A helical minibinder for an MGH1-like glycoside hydrolase domain

This site asks a binder to cover leucine-rich helices and aromatic loops while accommodating the charged and polar groups scattered among them. The target is an MGH1-like glycoside hydrolase domain-containing protein from Bacillota, and our 92-residue minibinder meets it with its second and third helices. All structures and effects here come from prediction and may not reflect real binding.

Target sequence: MLGDPKLTTYIPEDIKNNLVSTLSSKRYLTEWGVATEAIDSPLYEDDAYWRGAIWGPTTLLLVGALEECEEIKLAEEIADKYCRLTSENGFAENFNAHTGEPLRDRSFAWTASSFLYLAAKLS

Starting binder: HRRLRGMSRAERREILREARQVLAEIDAMLAEMERRLDASMAELDALIAENPDMDPEEIQERRNMILALALAIEYLRRQRKRLARAVRRFAS

Modelled complex:
């Protein structure tokens, strides 16, 4: 026995379903990926920490977490959007959720690792 | 696979050095994500206190995004554990 328990053992089903509903909504799931604040909210900030911008490394990790929660279709949709985002706009630590414009740290190796991992998953 | 092909001592040391560097980078990222999780929770608490008429559904959506970050953190911790075990196996 070498593996960890499935991530689903750590989150009740009803809480997971509520989370998935938020992540699937057009307020958060944009053309470019998962915004970290509702894109129509007056509280949205383009480059604020976890309050608007798409975060590359977190996107990769969230895809993996959703797969372990057996939310495969949403995970693949987010992964595909992120792969397109980085192939079109380059690698960065985070991106504007409305436009896909890279924000901090262009050509960041962390985001490149995220892209390669997601691209391998989808091929 | 590489272990099965008779790797040189220099090659083994380089692989181990690189893998340990990745583990250190993962630890730095976990620390950053945990700081952001704490900040996000505190920011939401402050937002609620400053806006008592906030729509409960909007509050819940923000809690869900905090949970999404927490899930990403837990997933990365699990990947770190898997990598660390693989590194120990390779080094033995």
């Amino acid at each position: 026995m070498l593996g960890d328990p499935k991530l689903t053992t750590y989150i009740p089903e009803d809480i997971k379903n509520n989370l998935v509903s938020t992540l699937s909504s057009k307020r958060y799931l944009t053309e470019w990926g998962v915004a970290t604040e509702a894109i129509d909210s007056p509280l949205y900030e383009d480059d604020a920490y976890w309050r608007g911008a798409i975060w590359g490394p977190t996107t990769l990790l969230l895809v993996g977490a959703l797969e372990e929660c057996e939310e495969i279709k949403l995970a693949e949709e987010i992964a595909d959007k992120y792969c397109r985002l980085t192939s079109e706009n380059g690698f960065a630590e985070n991106f504007n959720a409305h436009t896909g414009e890279p924000l901090r740290d262009r050509s960041f190796a962390w985001t490149a690792s995220s892209f390669l991992y997601l691209a391998a998953k989808l091929s | 696979h590489r272990r099965l092909r008779g790797m040189s001592r220099a090659e083994r040391r380089e692989i181990l050095r690189e893998a340990r560097q990745v583990l250190a980078e993962i630890d730095a990222m976990l620390a950053e994500m945990e700081r952001r999780l704490d900040a996000s929770m505190a920011e939401l608490d402050a937002l609620i206190a400053e806006n008592p008429d906030m729509d409960p559904e909007e509050i819940q959506e923000r809690r869900n995004m905090i949970l999404a970050l927490a899930l990403a953190i837990e997933y990365l911790r699990r990947q770190r554990k898997r990598l660390a075990r693989a590194v120990r196996r390779f080094a033995s």

I refer to binder residues by position, so names such as L61 belong to the target. Each design is compared with the parent, the best design so far.

The first design has L to E at position 47, N to D at 64 and S to A at 92. The leucine rests on L43, the asparagine hydrogen-bonds to N18 and T22, and the serine has no steady partner. With these mutations, binding should weaken. The glutamate only grazes L43, and the aspartate bonds to T22 but not N18. Putting charge beside the hydrophobic L43 and L19 may be the cost.

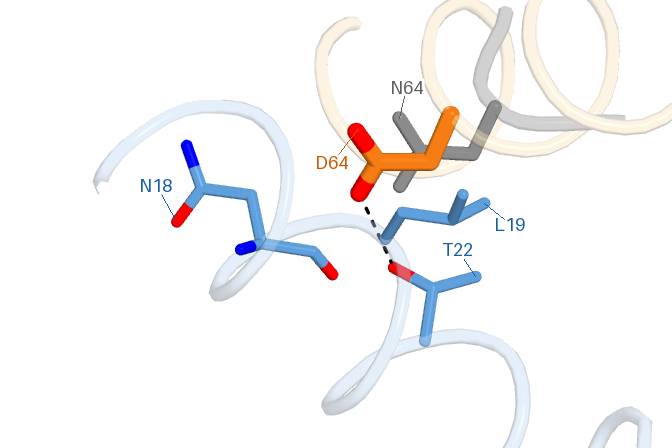
N to D at position 64 near N18, L19 and T22, with the old side chain gray, the new one orange and target residues blue. Only one of the repeated predictions is pictured each time, with dashes for its possible hydrogen bonds; the discussion ignores those that don't recur across predictions.

Next come M to L at position 33, E to T at 61 and L to M at 71. The methionine touches L61, the glutamate pairs with R27, and the leucine lies against L7 and I11. This is predicted to be a far worse binder than the parent. No reliable complex emerges. Threonine cannot keep the salt bridge, though either hydrophobic swap could also matter.

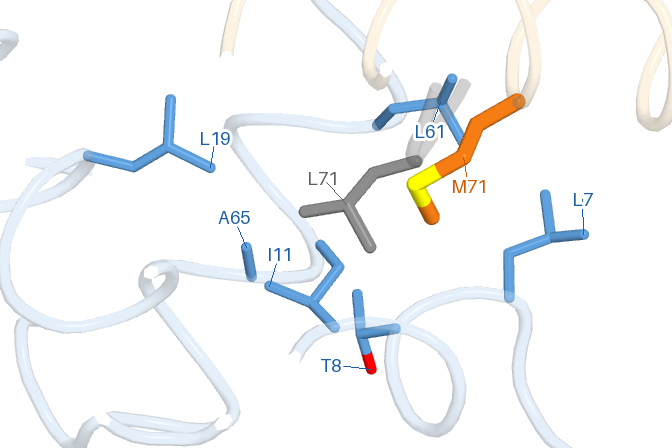
L to M at position 71, with L7, I11 and L19.

Now take E to L at position 43, E to N at 74 and L to F at 83. The glutamates pair with R51 and touch L7, respectively, while the leucine has no regular contact. Predicted affinity goes up, and this becomes the parent. The new leucine hardly meets R51, the asparagine touches T8, and the phenylalanine reaches F115. Added aromatic contact may help, as may removing an acid near D4.

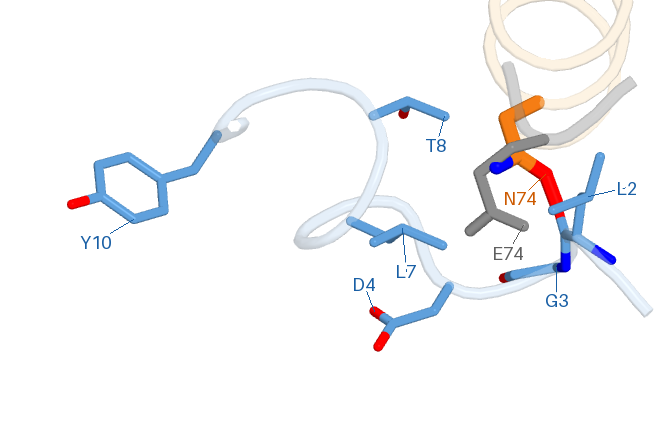
E to N at position 74, with L2, D4, L7 and T8.

The next design combines M to F at position 65, A to F at 70 and N to E at 74. The methionine sits among T22, L23 and Y28, the alanine brushes L2, and the asparagine meets T8. All told, it is expected to bind far more weakly. The model cannot place it with confidence. Since the starting binder tolerates glutamate at 74, I suspect crowding by the rigid rings.

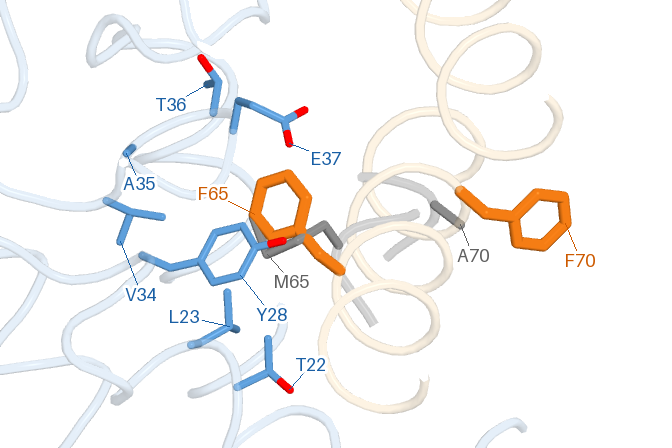
M to F at position 65 and A to F at 70, with T22, L23 and Y28.

Consider R to E at position 36 with Y to R at 75. The arginine lies on Y49 and W50, and the tyrosine covers L61, G64, A65 and E68. Introduced into the parent, the pair produces a predicted loss in binding. The glutamate keeps only Y49, and the new arginine forms a salt bridge with E68 but leaves A65. That bridge may be poor compensation for lost ring contacts.

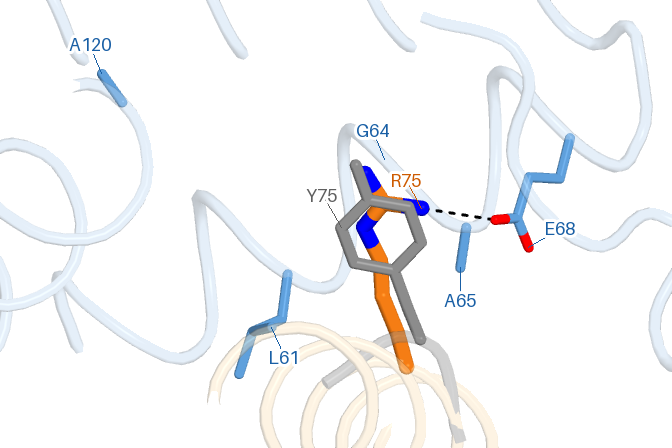
Y to R at position 75, with L61, G64, A65 and E68.

Then we have L to W at position 37, R to Y at 62 and L to F at 76. The first leucine skims L2, the arginine pairs with E37, and the second leucine touches L61. When these are applied, binding should weaken sharply. The binding mode becomes uncertain, perhaps because a salt bridge is removed while bulk is added.

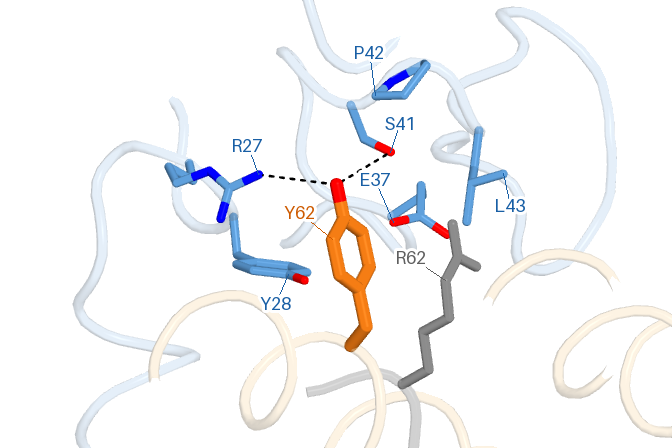
R to Y at position 62, with Y28, E37 and S41.

Another design makes M to L at position 29 and E to M at 32. The original methionine touches F108, and the glutamate only grazes Y49. It is predicted to bind about as well as the parent, which stays. Both new side chains lie against F108, so extra hydrophobic contact here apparently buys little.

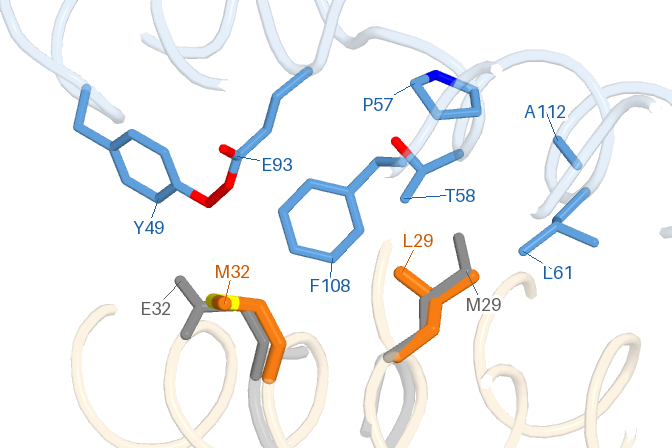
M to L at position 29 and E to M at 32, with Y49, E93 and F108.

Next are R to H at position 36 and N to A at 64, replacing the arginine on Y49 and W50 and the asparagine bonded to N18 and T22. Predicted affinity rises, and both mutations are carried forward. The histidine nestles among T36, W50 and W55 and hydrogen-bonds to W50. The alanine still touches N18 and T22, while the binder backbone at position 60 now bonds to N18. Smaller side chains may let the helices seat better, and the asparagine's bonds appear dispensable.

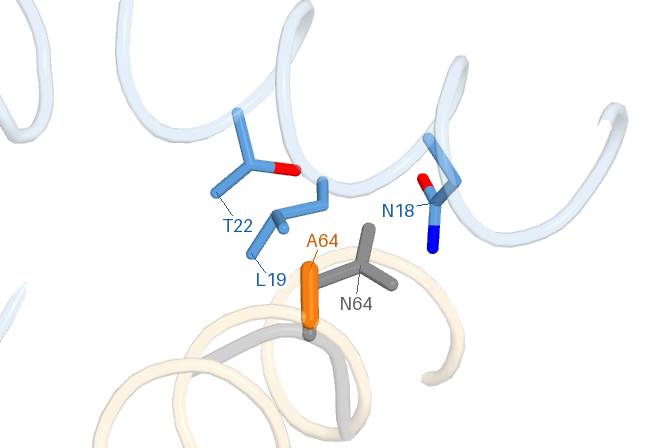
N to A at position 64, with N18, L19 and T22.

Two charge reversals follow, E to R at position 32 and R to E at 78. The glutamate sits near the like-charged E93, while the arginine runs along D4, P5 and K6 and pairs with E68. Overall, this design is expected to bind more weakly. Position 32 gains a salt bridge to E93 and contact with F108, but position 78 disengages. Repulsion from D4 and E68 probably outweighs the gain.

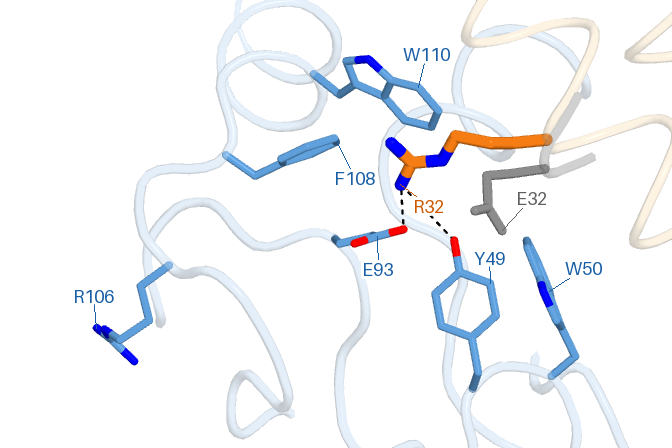
E to R at position 32, with Y49, E93 and F108.

Now try M to W at position 29, E to K at 32 and V to I at 87. These residues respectively touch F108, sit near E93 and brush L122. Together the mutations produce essentially no predicted change in binding, and are not kept. The tryptophan spreads over P57, L61, F108 and A112 and bonds to T58, the lysine pairs with E93, and the isoleucine stays peripheral. The contacts do not explain the lack of benefit.

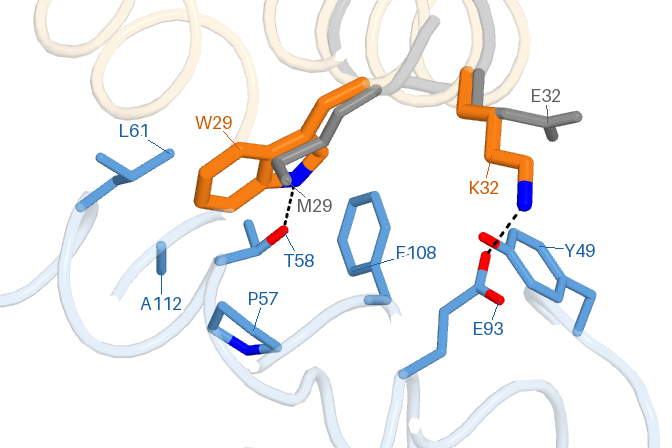
M to W at position 29 and E to K at 32, with P57, T58, E93 and F108.

The following design has L to V at position 71 and F to I at 83. The leucine contacts L7 and I11, and the phenylalanine now lies among F115, L118, A119 and L122. With both applied, binding should fall steeply. No dependable arrangement is found. Smaller, beta-branched side chains may underfill these patches, and they also suit a helix less well.

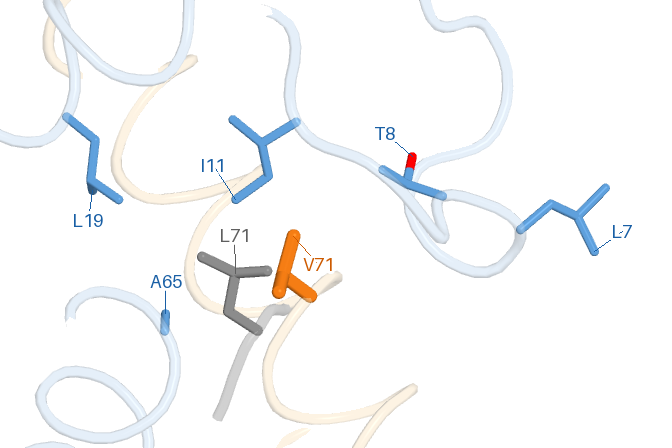
L to V at position 71, with L7, I11 and L19.

Next come M to A at position 33, M to K at 65 and L to Y at 76. The first methionine touches T58 and L61, the second T22, L23 and Y28, and the leucine L61. The result is predicted to be a much poorer binder than the parent. Its placement is unresolved. Lost packing, a buried charge and added bulk are all plausible causes.

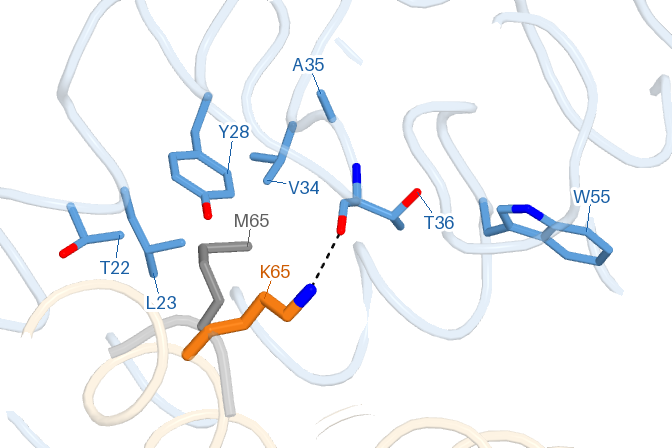
M to K at position 65, with T22, L23 and Y28.

Take R to K at position 35, L to F at 76 and R to Q at 78. The parent's residues contact W50, L61 and the D4 to K6 loop, respectively, with position 78 also bridging to E68. Predicted affinity drops heavily. Again there is no trustworthy complex. Glutamine gives up the bridge, and every design so far with a ring at 76 fares badly, though never with that mutation alone.

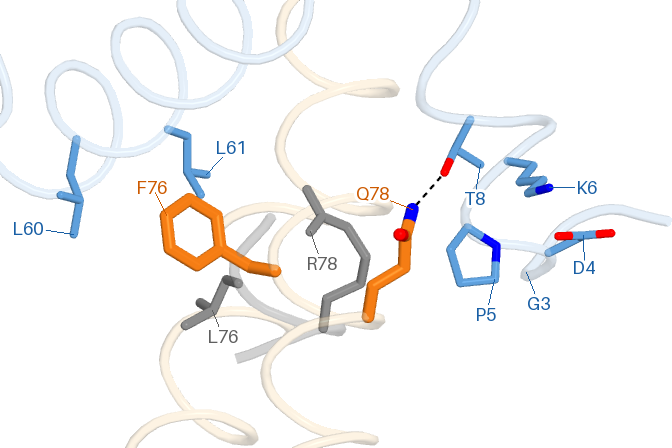
R to Q at position 78 and L to F at 76, with D4, P5, K6 and L61.

Another combines M to F at position 29, on F108, with A to D at 64, by N18 and T22, and L to I at 71, on L7 and I11. In sum, it is expected to bind far more weakly. The model settles on no clear orientation. Position 29 has tolerated leucine and tryptophan, so I suspect the aspartate or the altered shape at 71.

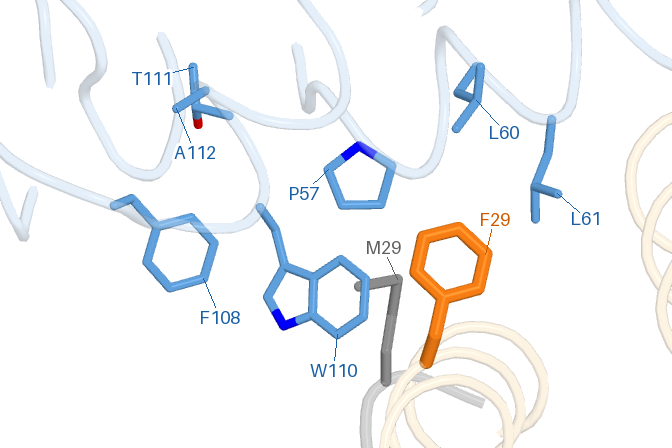
M to F at position 29, with P57, L61 and F108.

Then come H to R at position 36 and A to I at 68. The histidine bonds to W50, and the alanine lies against L23, W55 and L62. Introduced into the parent, they produce a large predicted loss in binding. The docking is unreliable. Arginine at 36 is compatible with earlier complexes, which suggests that isoleucine overfills the space at 68.

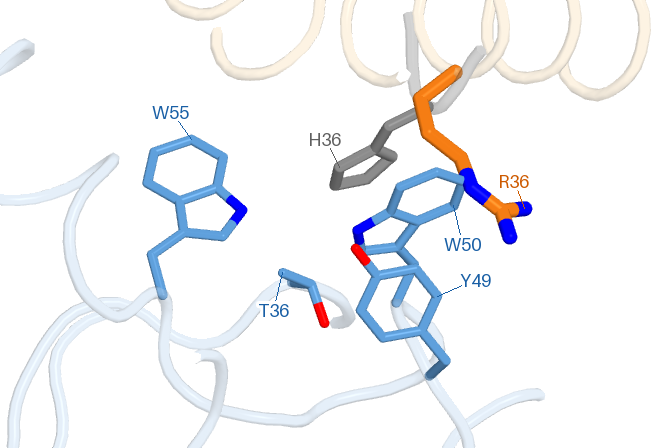
H to R at position 36, laid onto the parent's pose, with T36, Y49, W50 and W55.

Now consider I to T at position 15, Y to W at 75 and L to S at 76. The isoleucine has no steady partner, the tyrosine covers L61, G64, A65 and E68, and the leucine touches L61. When these are applied, binding should strengthen, and this becomes the parent. The threonine meets K121, the tryptophan keeps the tyrosine's contacts and adds L116, and the serine still touches L61. A larger ring with a smaller neighbor may fit better, though no mutation is tested alone.

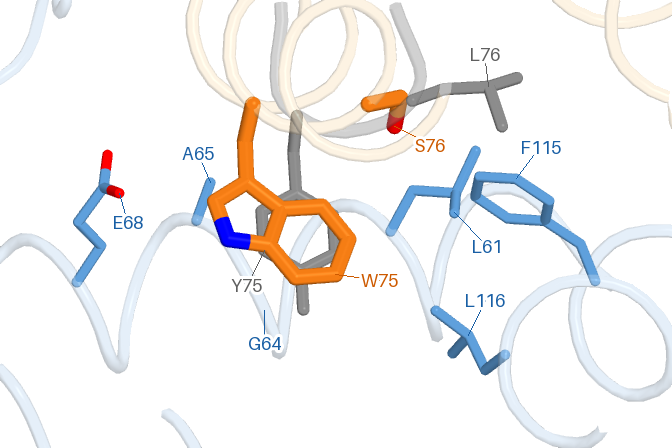
Y to W at position 75 and L to S at 76, with L61, A65, E68 and L116.

The next design has L to R at position 4, A to D at 64 and W to Y at 75. The leucine skims K121 and L122, the alanine touches N18 and T22, and the tryptophan spans L61 to L116. It is predicted to bind far worse than the parent. No convincing complex forms. Aspartate at 64 again accompanies a loss, but the smaller ring or an arginine near K121 could contribute.

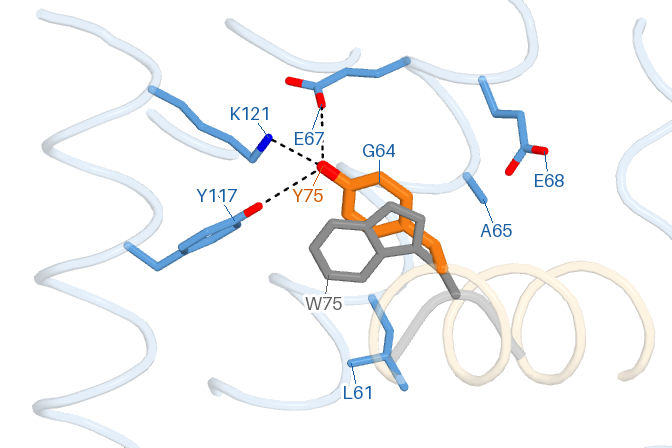
W to Y at position 75, with L61, G64, A65 and E68.

The best design is therefore the one that introduces tryptophan at 75, and it is predicted to bind far better than the start. It carries I to T at position 15, R to H at 36, E to L at 43, N to A at 64, E to N at 74, Y to W at 75, L to S at 76 and L to F at 83.

Final binder: HRRLRGMSRAERRETLREARQVLAEIDAMLAEMERHLDASMALLDALIAENPDMDPEEIQERRAMILALALAINWSRRQRKRFARAVRRFAS

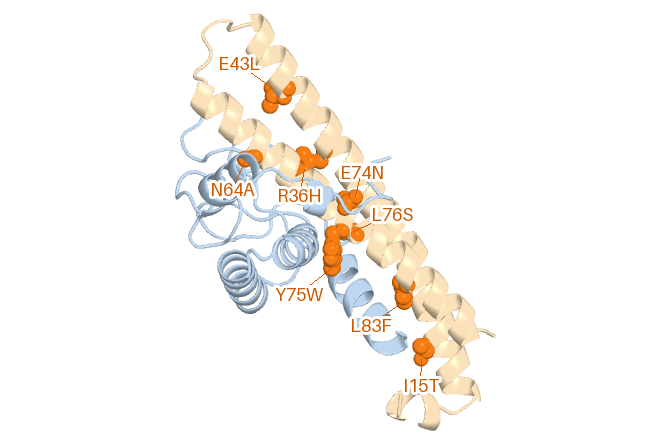
The final complex, with the target pale blue, the binder pale orange and side chains that differ from the start as orange spheres.

The predictions favor a well-fitted hydrophobic face on the third helix: methionine at 65 by L23 and Y28, leucine at 71 on L7 and I11, tryptophan at 75 over L61 and A65, and phenylalanine at 83 by F115. Small residues suit 64, 68 and 76. On the second helix they favor methionine at 33 against L61 and histidine at 36 by W50 and W55, while 29 and 32 are more permissive. Among polar contacts, they favor asparagine at 74, which now bonds to the backbone of L2, P5 and L7, and salt bridges from glutamate at 61 to R27 and from arginines at 62 and 78 to E37 and E68. They disfavor acids at 64 and 78, bulk at 68 and 76, and substitutions at 65 and 71. Since the mutations always come in groups, each of these preferences is an inference.